Tuning a nanobody against a Crp/Fnr family regulator

The starting design is a nanobody (VHH) modelled with all three CDR loops against a bacterial Crp/Fnr family transcriptional regulator. The structures and effects on binding described here are all computed predictions, not measurements.

Target sequence: MTTITVKKGEIIQHSGTLNSKIYHVKSGLLRGYTIDKKGKEHIFIFAPENWTIADSNPPEIPCELFIDALEDSTVIVMQKNVDDEKDNVKPIIKRLAVLQKRVIMLMSYSAKERYQHFIETYPNILQRVPQKMIASYLGITPEALSTIKNQK

Starting nanobody: QVQLQESGGGLEQPGGSLRLSCATSGVFFLVLPLGWYRQAPGKQRELVATFVNGSTKDYADFVEGRFTISRDNAKNTVYLQMNGLRPEDTAVYYCHAIVSEDGGGRFDEYWGQGTQVTVSS

This is the structural model for those sequences.
């Protein structure tokens, strides 16, 4: 494993490439996103300090996510391990529960509930990320987000 | 809460051997790196050997095959077998882990308090 520095705006993973890595953020801020056929970005995850971000595909399958830096970042880069699947069932079930909660949020939560979920998930990045990206992550319009933030 | 406790340090002769142990405790779902760093006086902390994720191992070049990382999952303990010790191996050795405690995307970094290894010159 190696530690690298990443400049703000640098793309460290391009969708469709092989040999995708695991990234742990020591300092700075990464995001994972897709680009649809019309060129629109869809935010999947933010990775601030102490977050780990990785494409779910194994190294031999093309990755689905772009990963870039929203701030100058220091990142630990690790290889994916494909050899230990049977001993990792319990952690995988727990990760599936986390993903299920996010799907339920996107299917059925109100915009206000989605925003509360964002604050709980990412308590320290609200001022570090453009509002348009937060709205993309939550699956709501920027106007809906602005309305919720102004409520008391 | 995750805790890392090192043991097995001490004074040794050049060419000698030591076995360091790191007992791990607490609730965690995923561990990416779990291994050993060292810090000599006046130097930066540097990687010695680690499990990167699962069973994949990584060693610093200066180890030169002298050290072996291993673990006993039943005892929640990771080991560093240090053979062929040299005076330049004198340092505080730290256990290190990056751990997801809840299965989410947040992975916190943990360090032990360190164990002193001294190789006489």

Numbering runs sequentially along each chain and follows no antibody scheme. In CDR1, Phe29 and Leu30 lean on a target helix, while Leu32 and Pro33 together cover the target's Met1, Ile22, Thr52 and Met78. CDR2 meets target Met1 and the stretch from Met78 to Asp84. CDR3 pairs its backbone with a target strand at Asn50 and Thr52, and its Glu109 forms a salt bridge with target Lys26.

Trial 1. Binder Thr50 rests against target Met1, while binder Phe107 lies on target Thr52 and shares a backbone hydrogen bond with Asn50. What does T50Y+F107Q do?

Result: Predicted affinity decreases sharply, and the starting design stays. The variant cannot be placed reliably, so its contacts are unknown. Tyrosine may crowd target Met1, or glutamine may cover the strand less well than an aromatic ring.

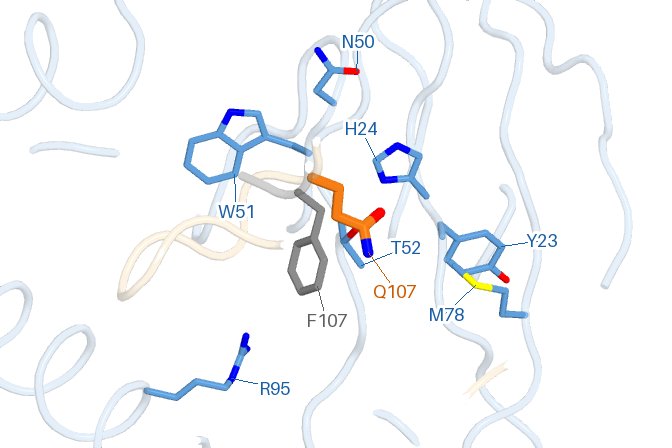
F107Q laid onto the starting pose, with the old side chain gray, the new one orange, and target residues including Asn50, Trp51 and Thr52 blue. Throughout, dashed lines are the polar contacts of just the one model drawn; the text counts only contacts that most of the models share.

Trial 2. Binder Ser55 hydrogen-bonds to target Asp84, and binder Gly105 pairs backbone to backbone with target Thr52. How does S55N+G105L fare?

Result: The pair is predicted to diminish binding greatly and is dropped. No dependable pose emerges. One possibility is that the strand pairing leaves little room for a side chain at binder position 105, though either swap could be responsible.

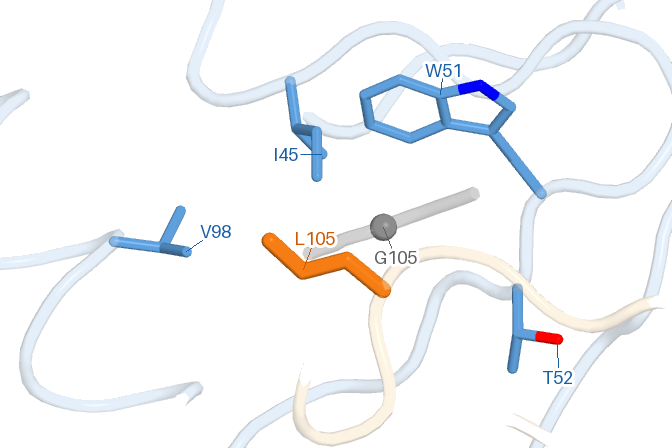
G105L beside target Ile45, Trp51, Thr52 and Val98.

Trial 3. Binder Asp58, in CDR2, hydrogen-bonds to the backbone of target Met1, and binder Ile98, in CDR3, sits against target His24. What follows from D58E+I98L?

Result: Predicted affinity increases, and this becomes the best design so far. Both new residues keep the same partners, while binder Thr50 loses touch with Met1. Glutamate's longer reach or leucine's different branching may ease the fit, but the contacts alone do not explain the gain.

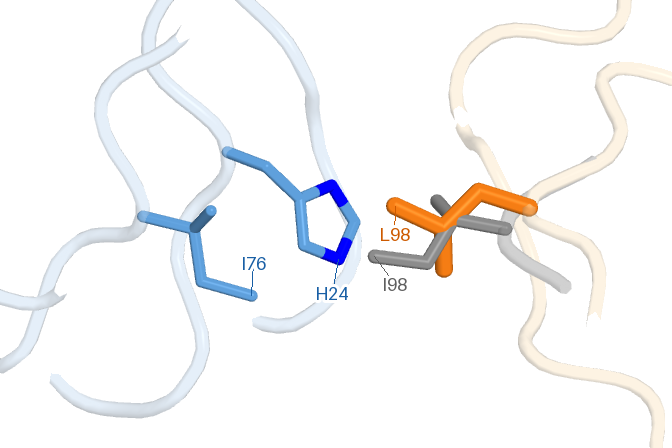
I98L with target His24 and Ile76.

Trial 4. Binder Leu98 now rests on target His24, and binder Gly105 still pairs with target Thr52. What happens with L98F+G105E?

Result: The predicted loss is large, so neither swap is kept. The model finds no convincing placement. Both replacements of Gly105 have this outcome, suggesting that glycine's small size or flexibility matters, although each comes with another swap.

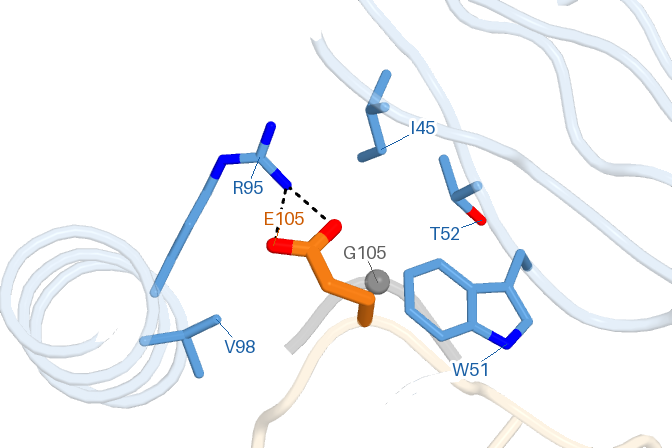
G105E near target Trp51, Thr52, Arg95 and Val98.

Trial 5. In the binder's CDR1, Phe29 contacts target Lys94, Leu30 meets target Pro91 and Arg95, and Pro33 lies against target Met1 and Met78. What is the effect of F29S+L30M+P33L?

Result: The modelled interaction gets stronger, and all three swaps carry forward. Each position keeps its partners, while binder Asn53 gains contact with target Ile22 and loses a hydrogen bond to the backbone of Asn81. Leucine plausibly suits the two nonpolar methionines, but its contribution cannot be separated from the others.

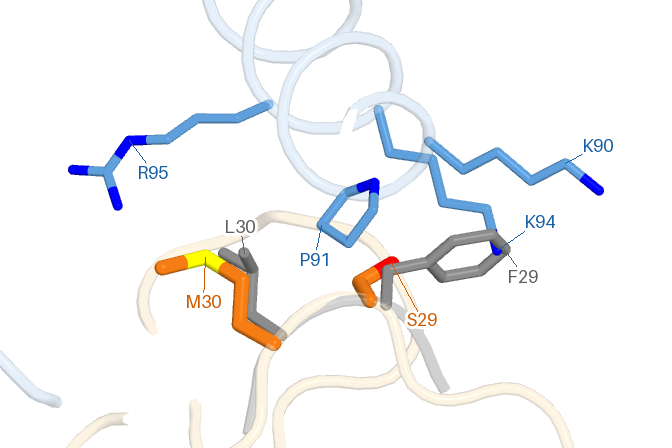
F29S+L30M alongside target Lys90, Pro91, Lys94 and Arg95.

Trial 6. Neither Phe28 in the binder's CDR1 nor Val99 in its CDR3 has a consistent partner on the target. What does F28N+V99L bring?

Result: The swaps are predicted to stabilize the complex and join the best design so far. Asn28 only grazes target Lys90, Pro91 and Lys94, and Leu99 finds no lasting contact. Elsewhere, new hydrogen bonds link binder Ser55 to target Asp83 and the backbone of binder Gly103 to target Arg95. The benefit may therefore be indirect, arising from how the loops settle.

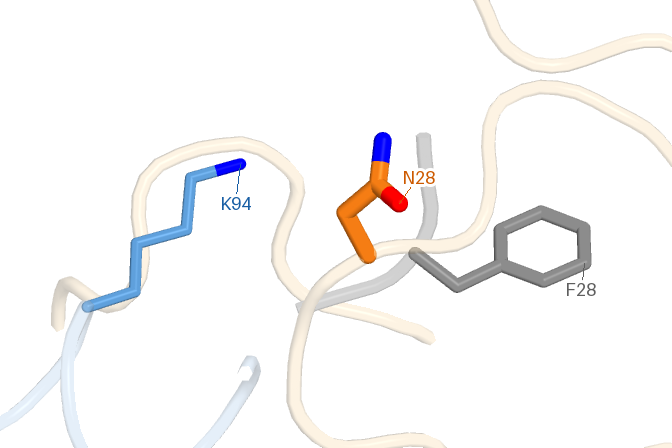
F28N with target Lys94.

Trial 7. Besides that bond from Gly103 to target Arg95, the binder's CDR3 lays Arg106 across target Asn50 and Trp51, and its Asp108 brushes Asn50. How does G103D+R106K+D108N compare?

Result: Predicted affinity decreases steeply, and the swaps are discarded. Lys106 and Asn108 retain the old contacts, and binder Leu47 reaches target Met1, but Asp103 loses the Arg95 bond and merely skims target Val98. Glycine may allow a backbone shape that aspartate adopts less readily.

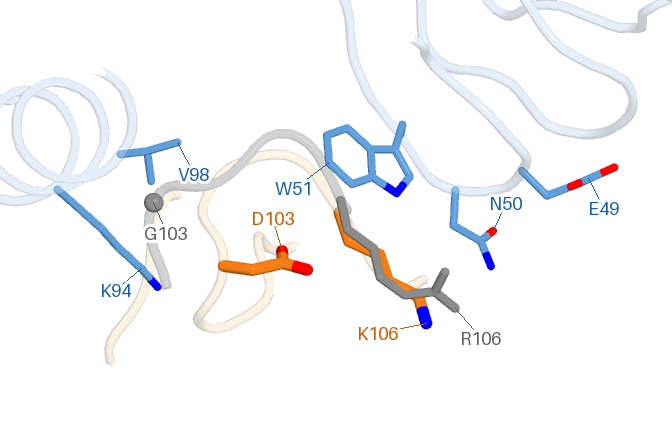
G103D+R106K with target Asn50, Trp51, Lys94 and Val98.

Trial 8. Binder Asn28 and Met30 now make only light contact with the target helix around Pro91, while binder Arg106 covers target Asn50 and Trp51. What comes of N28F+M30K+R106N?

Result: The modelled interaction gets much weaker, so the trial 6 design stays. Lys30 forms a salt bridge with target Glu85, and Phe28 grazes target Lys94, but Asn106 keeps only Trp51. Binder Leu32 also leaves target Ile22, and hydrogen bonds to target Asn81 and Asp83 disappear. These scattered losses seem to outweigh the new contacts.

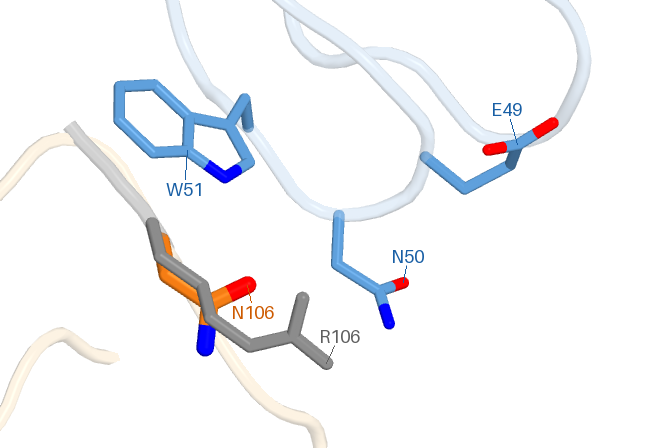
R106N beside target Glu49, Asn50 and Trp51.

Trial 9. Binder Leu33 nestles against target Met1 and Met78, and binder Asp108 just reaches target Asn50. What does L33Q+D108E do?

Result: It is predicted to destabilize the complex severely and is set aside. Gln33 keeps Met1 but loses Met78, and Glu108 has no regular partner. A polar amide is probably a poor match for the methionine patch, though the CDR3 swap may contribute.

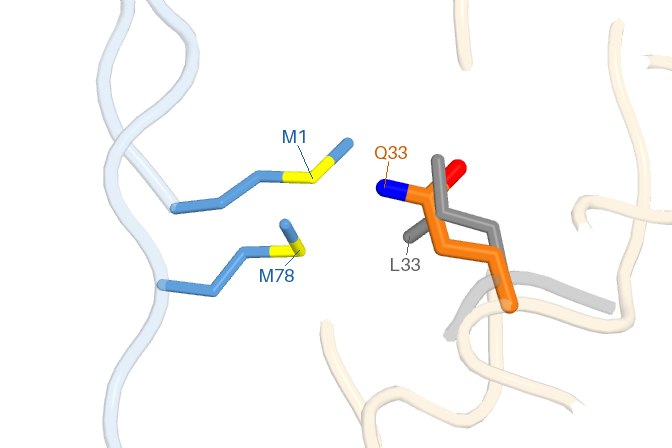
L33Q with target Met1 and Met78.

Trial 10. In CDR2, binder Asn53 touches target Ile22 and hydrogen-bonds through its own backbone to target Asn81, while binder Ser55 bonds to target Asp83. How does N53L+S55M fare?

Result: There is a predicted loss, and the pair is not kept. Leu53 still meets Ile22 and Met55 lies against Asp83, but both hydrogen bonds are gone. Nonpolar contact appears to be a poor substitute along this polar target loop.

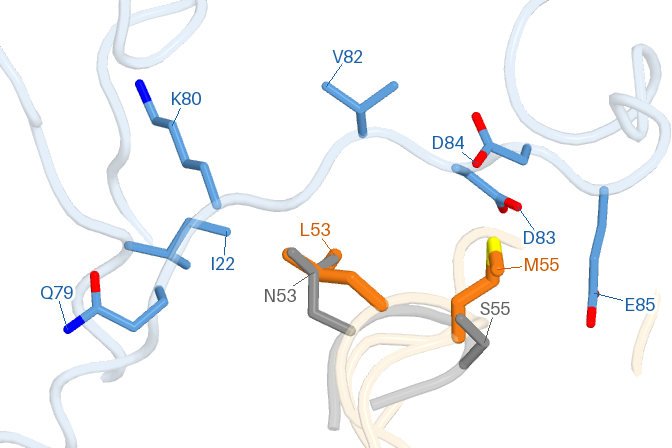
N53L+S55M near target Ile22, Gln79, Lys80 and Asp83.

Trial 11. Binder Met30 lightly touches target Pro91 and Arg95, and binder Asn53 engages target Ile22 and Asn81. What happens with M30F+N53T?

Result: Predicted affinity is essentially unchanged, so the best design so far stands. Phe30 settles against target Pro91, Ile92 and Arg95. Thr53 keeps the old contacts, reaches target Met78 and hydrogen-bonds to the backbone of Gln79. A small polar residue seems acceptable here, but the contacts do not explain why the additions bring no net benefit.

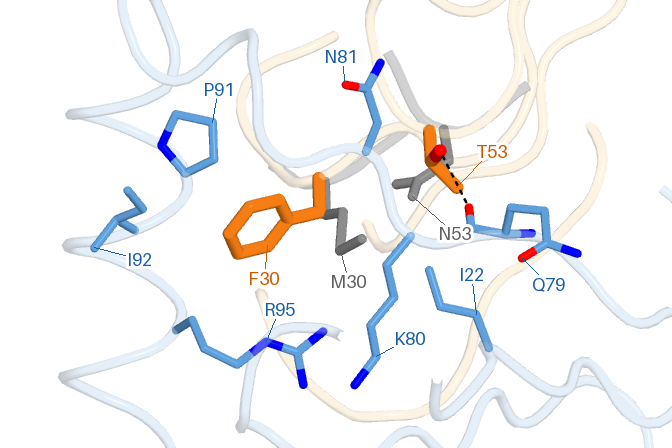
M30F+N53T with target Ile22, Gln79, Asn81, Pro91, Ile92 and Arg95.

Trial 12. Binder Glu58 lies against target Met1 and hydrogen-bonds to its backbone, while binder Asn53 meets target Ile22 and Asn81. What follows from N53L+E58T?

Result: The swaps are predicted to diminish binding and are dropped. Leu53 holds Ile22 without the Asn81 bond, Thr58 scarcely reaches Met1, and binder Ser55 loses its bond to target Asp83. Threonine may be too short, and leucine may again disturb the polar contacts of CDR2.

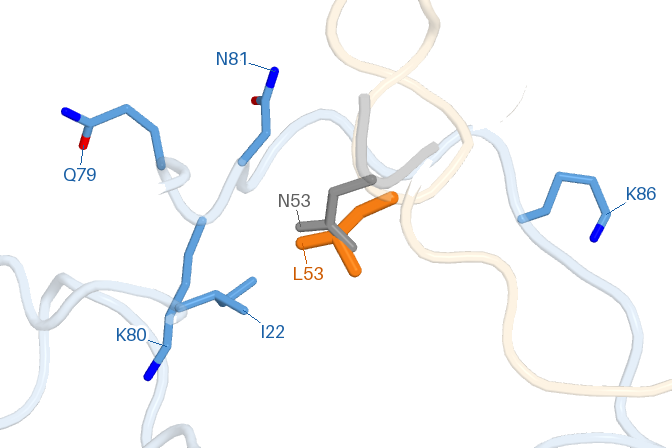
N53L beside target Ile22, Gln79, Lys80 and Asn81.

Trial 13. Binder Leu33 covers target Met1 and Met78, binder Ser55 bonds to target Asp83, and binder Asp102 skims target Lys94 and Val98. What is the effect of L33F+S55F+D102Q?

Result: A large predicted loss leaves the trial 6 design in place. Phe33 adds target Ile76, Phe55 trades its hydrogen bond for a glancing contact with target Asn81, and Gln102 behaves like aspartate. Binder Leu32 and Asn53 both lose target Ile22, and binder Thr56 loses its bond to Asn81. The bulky rings may push their neighbours out of position.

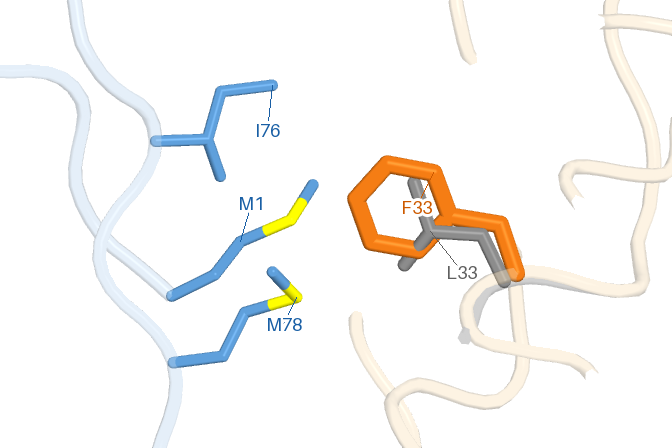
L33F with target Met1, Ile76 and Met78.

Trial 14. Binder Asn28 and Met30 sit loosely by the target helix around Pro91, and binder Asn53 contacts target Ile22 and Asn81. How does N28F+M30G+N53L compare?

Result: The modelled interaction gets weaker, and nothing carries forward. Phe28 has no stable partner, Gly30 only brushes Pro91, and Leu53 keeps Ile22 while binder Leu32 loses it. As in both earlier Leu53 variants, the hydrogen bonds from binder positions 53 and 55 vanish, which points to leucine as a likely contributor.

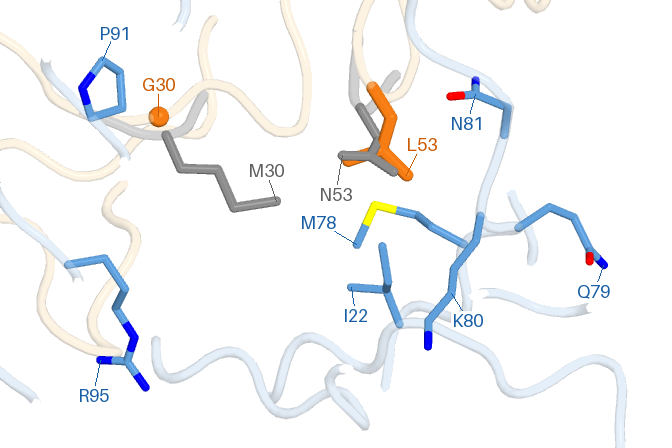
M30G+N53L with target Ile22, Asn81, Pro91 and Arg95.

Trial 15. Binder Leu32 spans target Ile22, Thr52 and Met78. Binder Asn28 grazes the target helix near Lys94, as binder Gly104 does at Arg95 and Val98. What does N28F+L32P+G104L do?

Result: Predicted affinity decreases greatly, and the swaps are rejected. Leu104 lies against target Trp51 and Val98 and bonds through its backbone to Arg95, but Pro32 retains only Met78 and Phe28 makes no lasting contact. Proline's shorter reach and constrained backbone plausibly cost more than the new contacts supply.

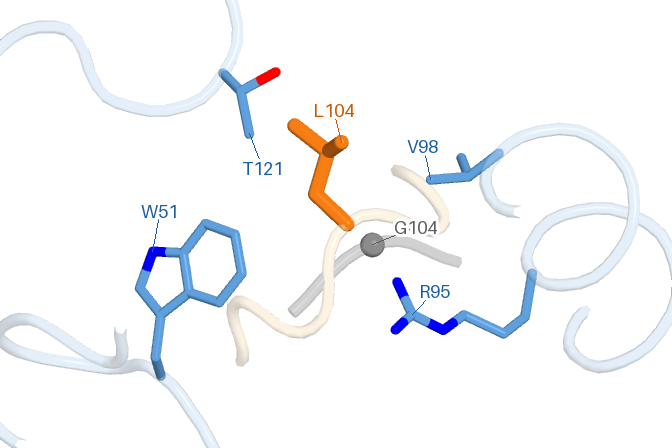
G104L among target Trp51, Arg95, Val98 and Thr121.

The best design overall comes from trial 6 and carries F28N+F29S+L30M+P33L+D58E+I98L+V99L. Together these swaps are predicted to boost binding greatly over the start, and the interface is modelled with confidence.

Final nanobody: QVQLQESGGGLEQPGGSLRLSCATSGVNSMVLLLGWYRQAPGKQRELVATFVNGSTKEYADFVEGRFTISRDNAKNTVYLQMNGLRPEDTAVYYCHALLSEDGGGRFDEYWGQGTQVTVSS

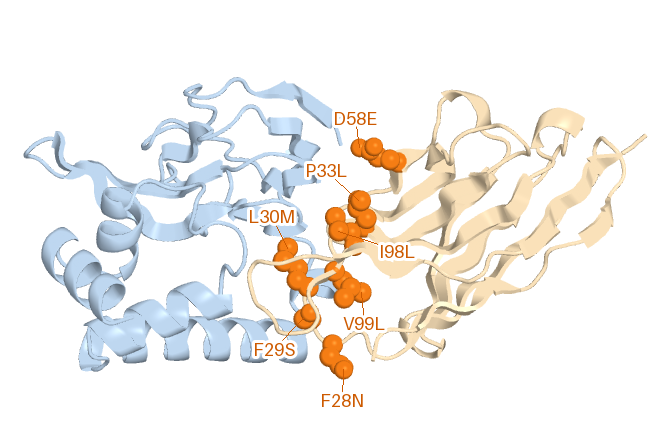
The final complex, with the target pale blue, the binder pale orange, and side chains that differ from the start as orange spheres.

The predictions favor a binder that covers the target's Met1, Ile22 and Met78 with medium-sized nonpolar side chains, here Leu32 and Leu33, and sets Leu98 against target His24. In CDR2, they favor small polar residues at 53, 55 and 56 for hydrogen bonds to target Asn81 and Asp83, with Glu58 reaching the backbone of Met1. In CDR3, Gly105 and Phe107 pair with the target strand, Gly103 bonds to target Arg95, Arg106 covers target Trp51, and Glu109 complements target Lys26.

Because every swap comes in combination, the preferences at single positions remain inferences. The predictions argue against replacing binder Gly103 or Gly105, and against proline at 32, glutamine or phenylalanine at 33, and large nonpolar residues at 53 or 55. They favor keeping the nonpolar patch and its surrounding hydrogen bonds intact over adding contacts at their expense.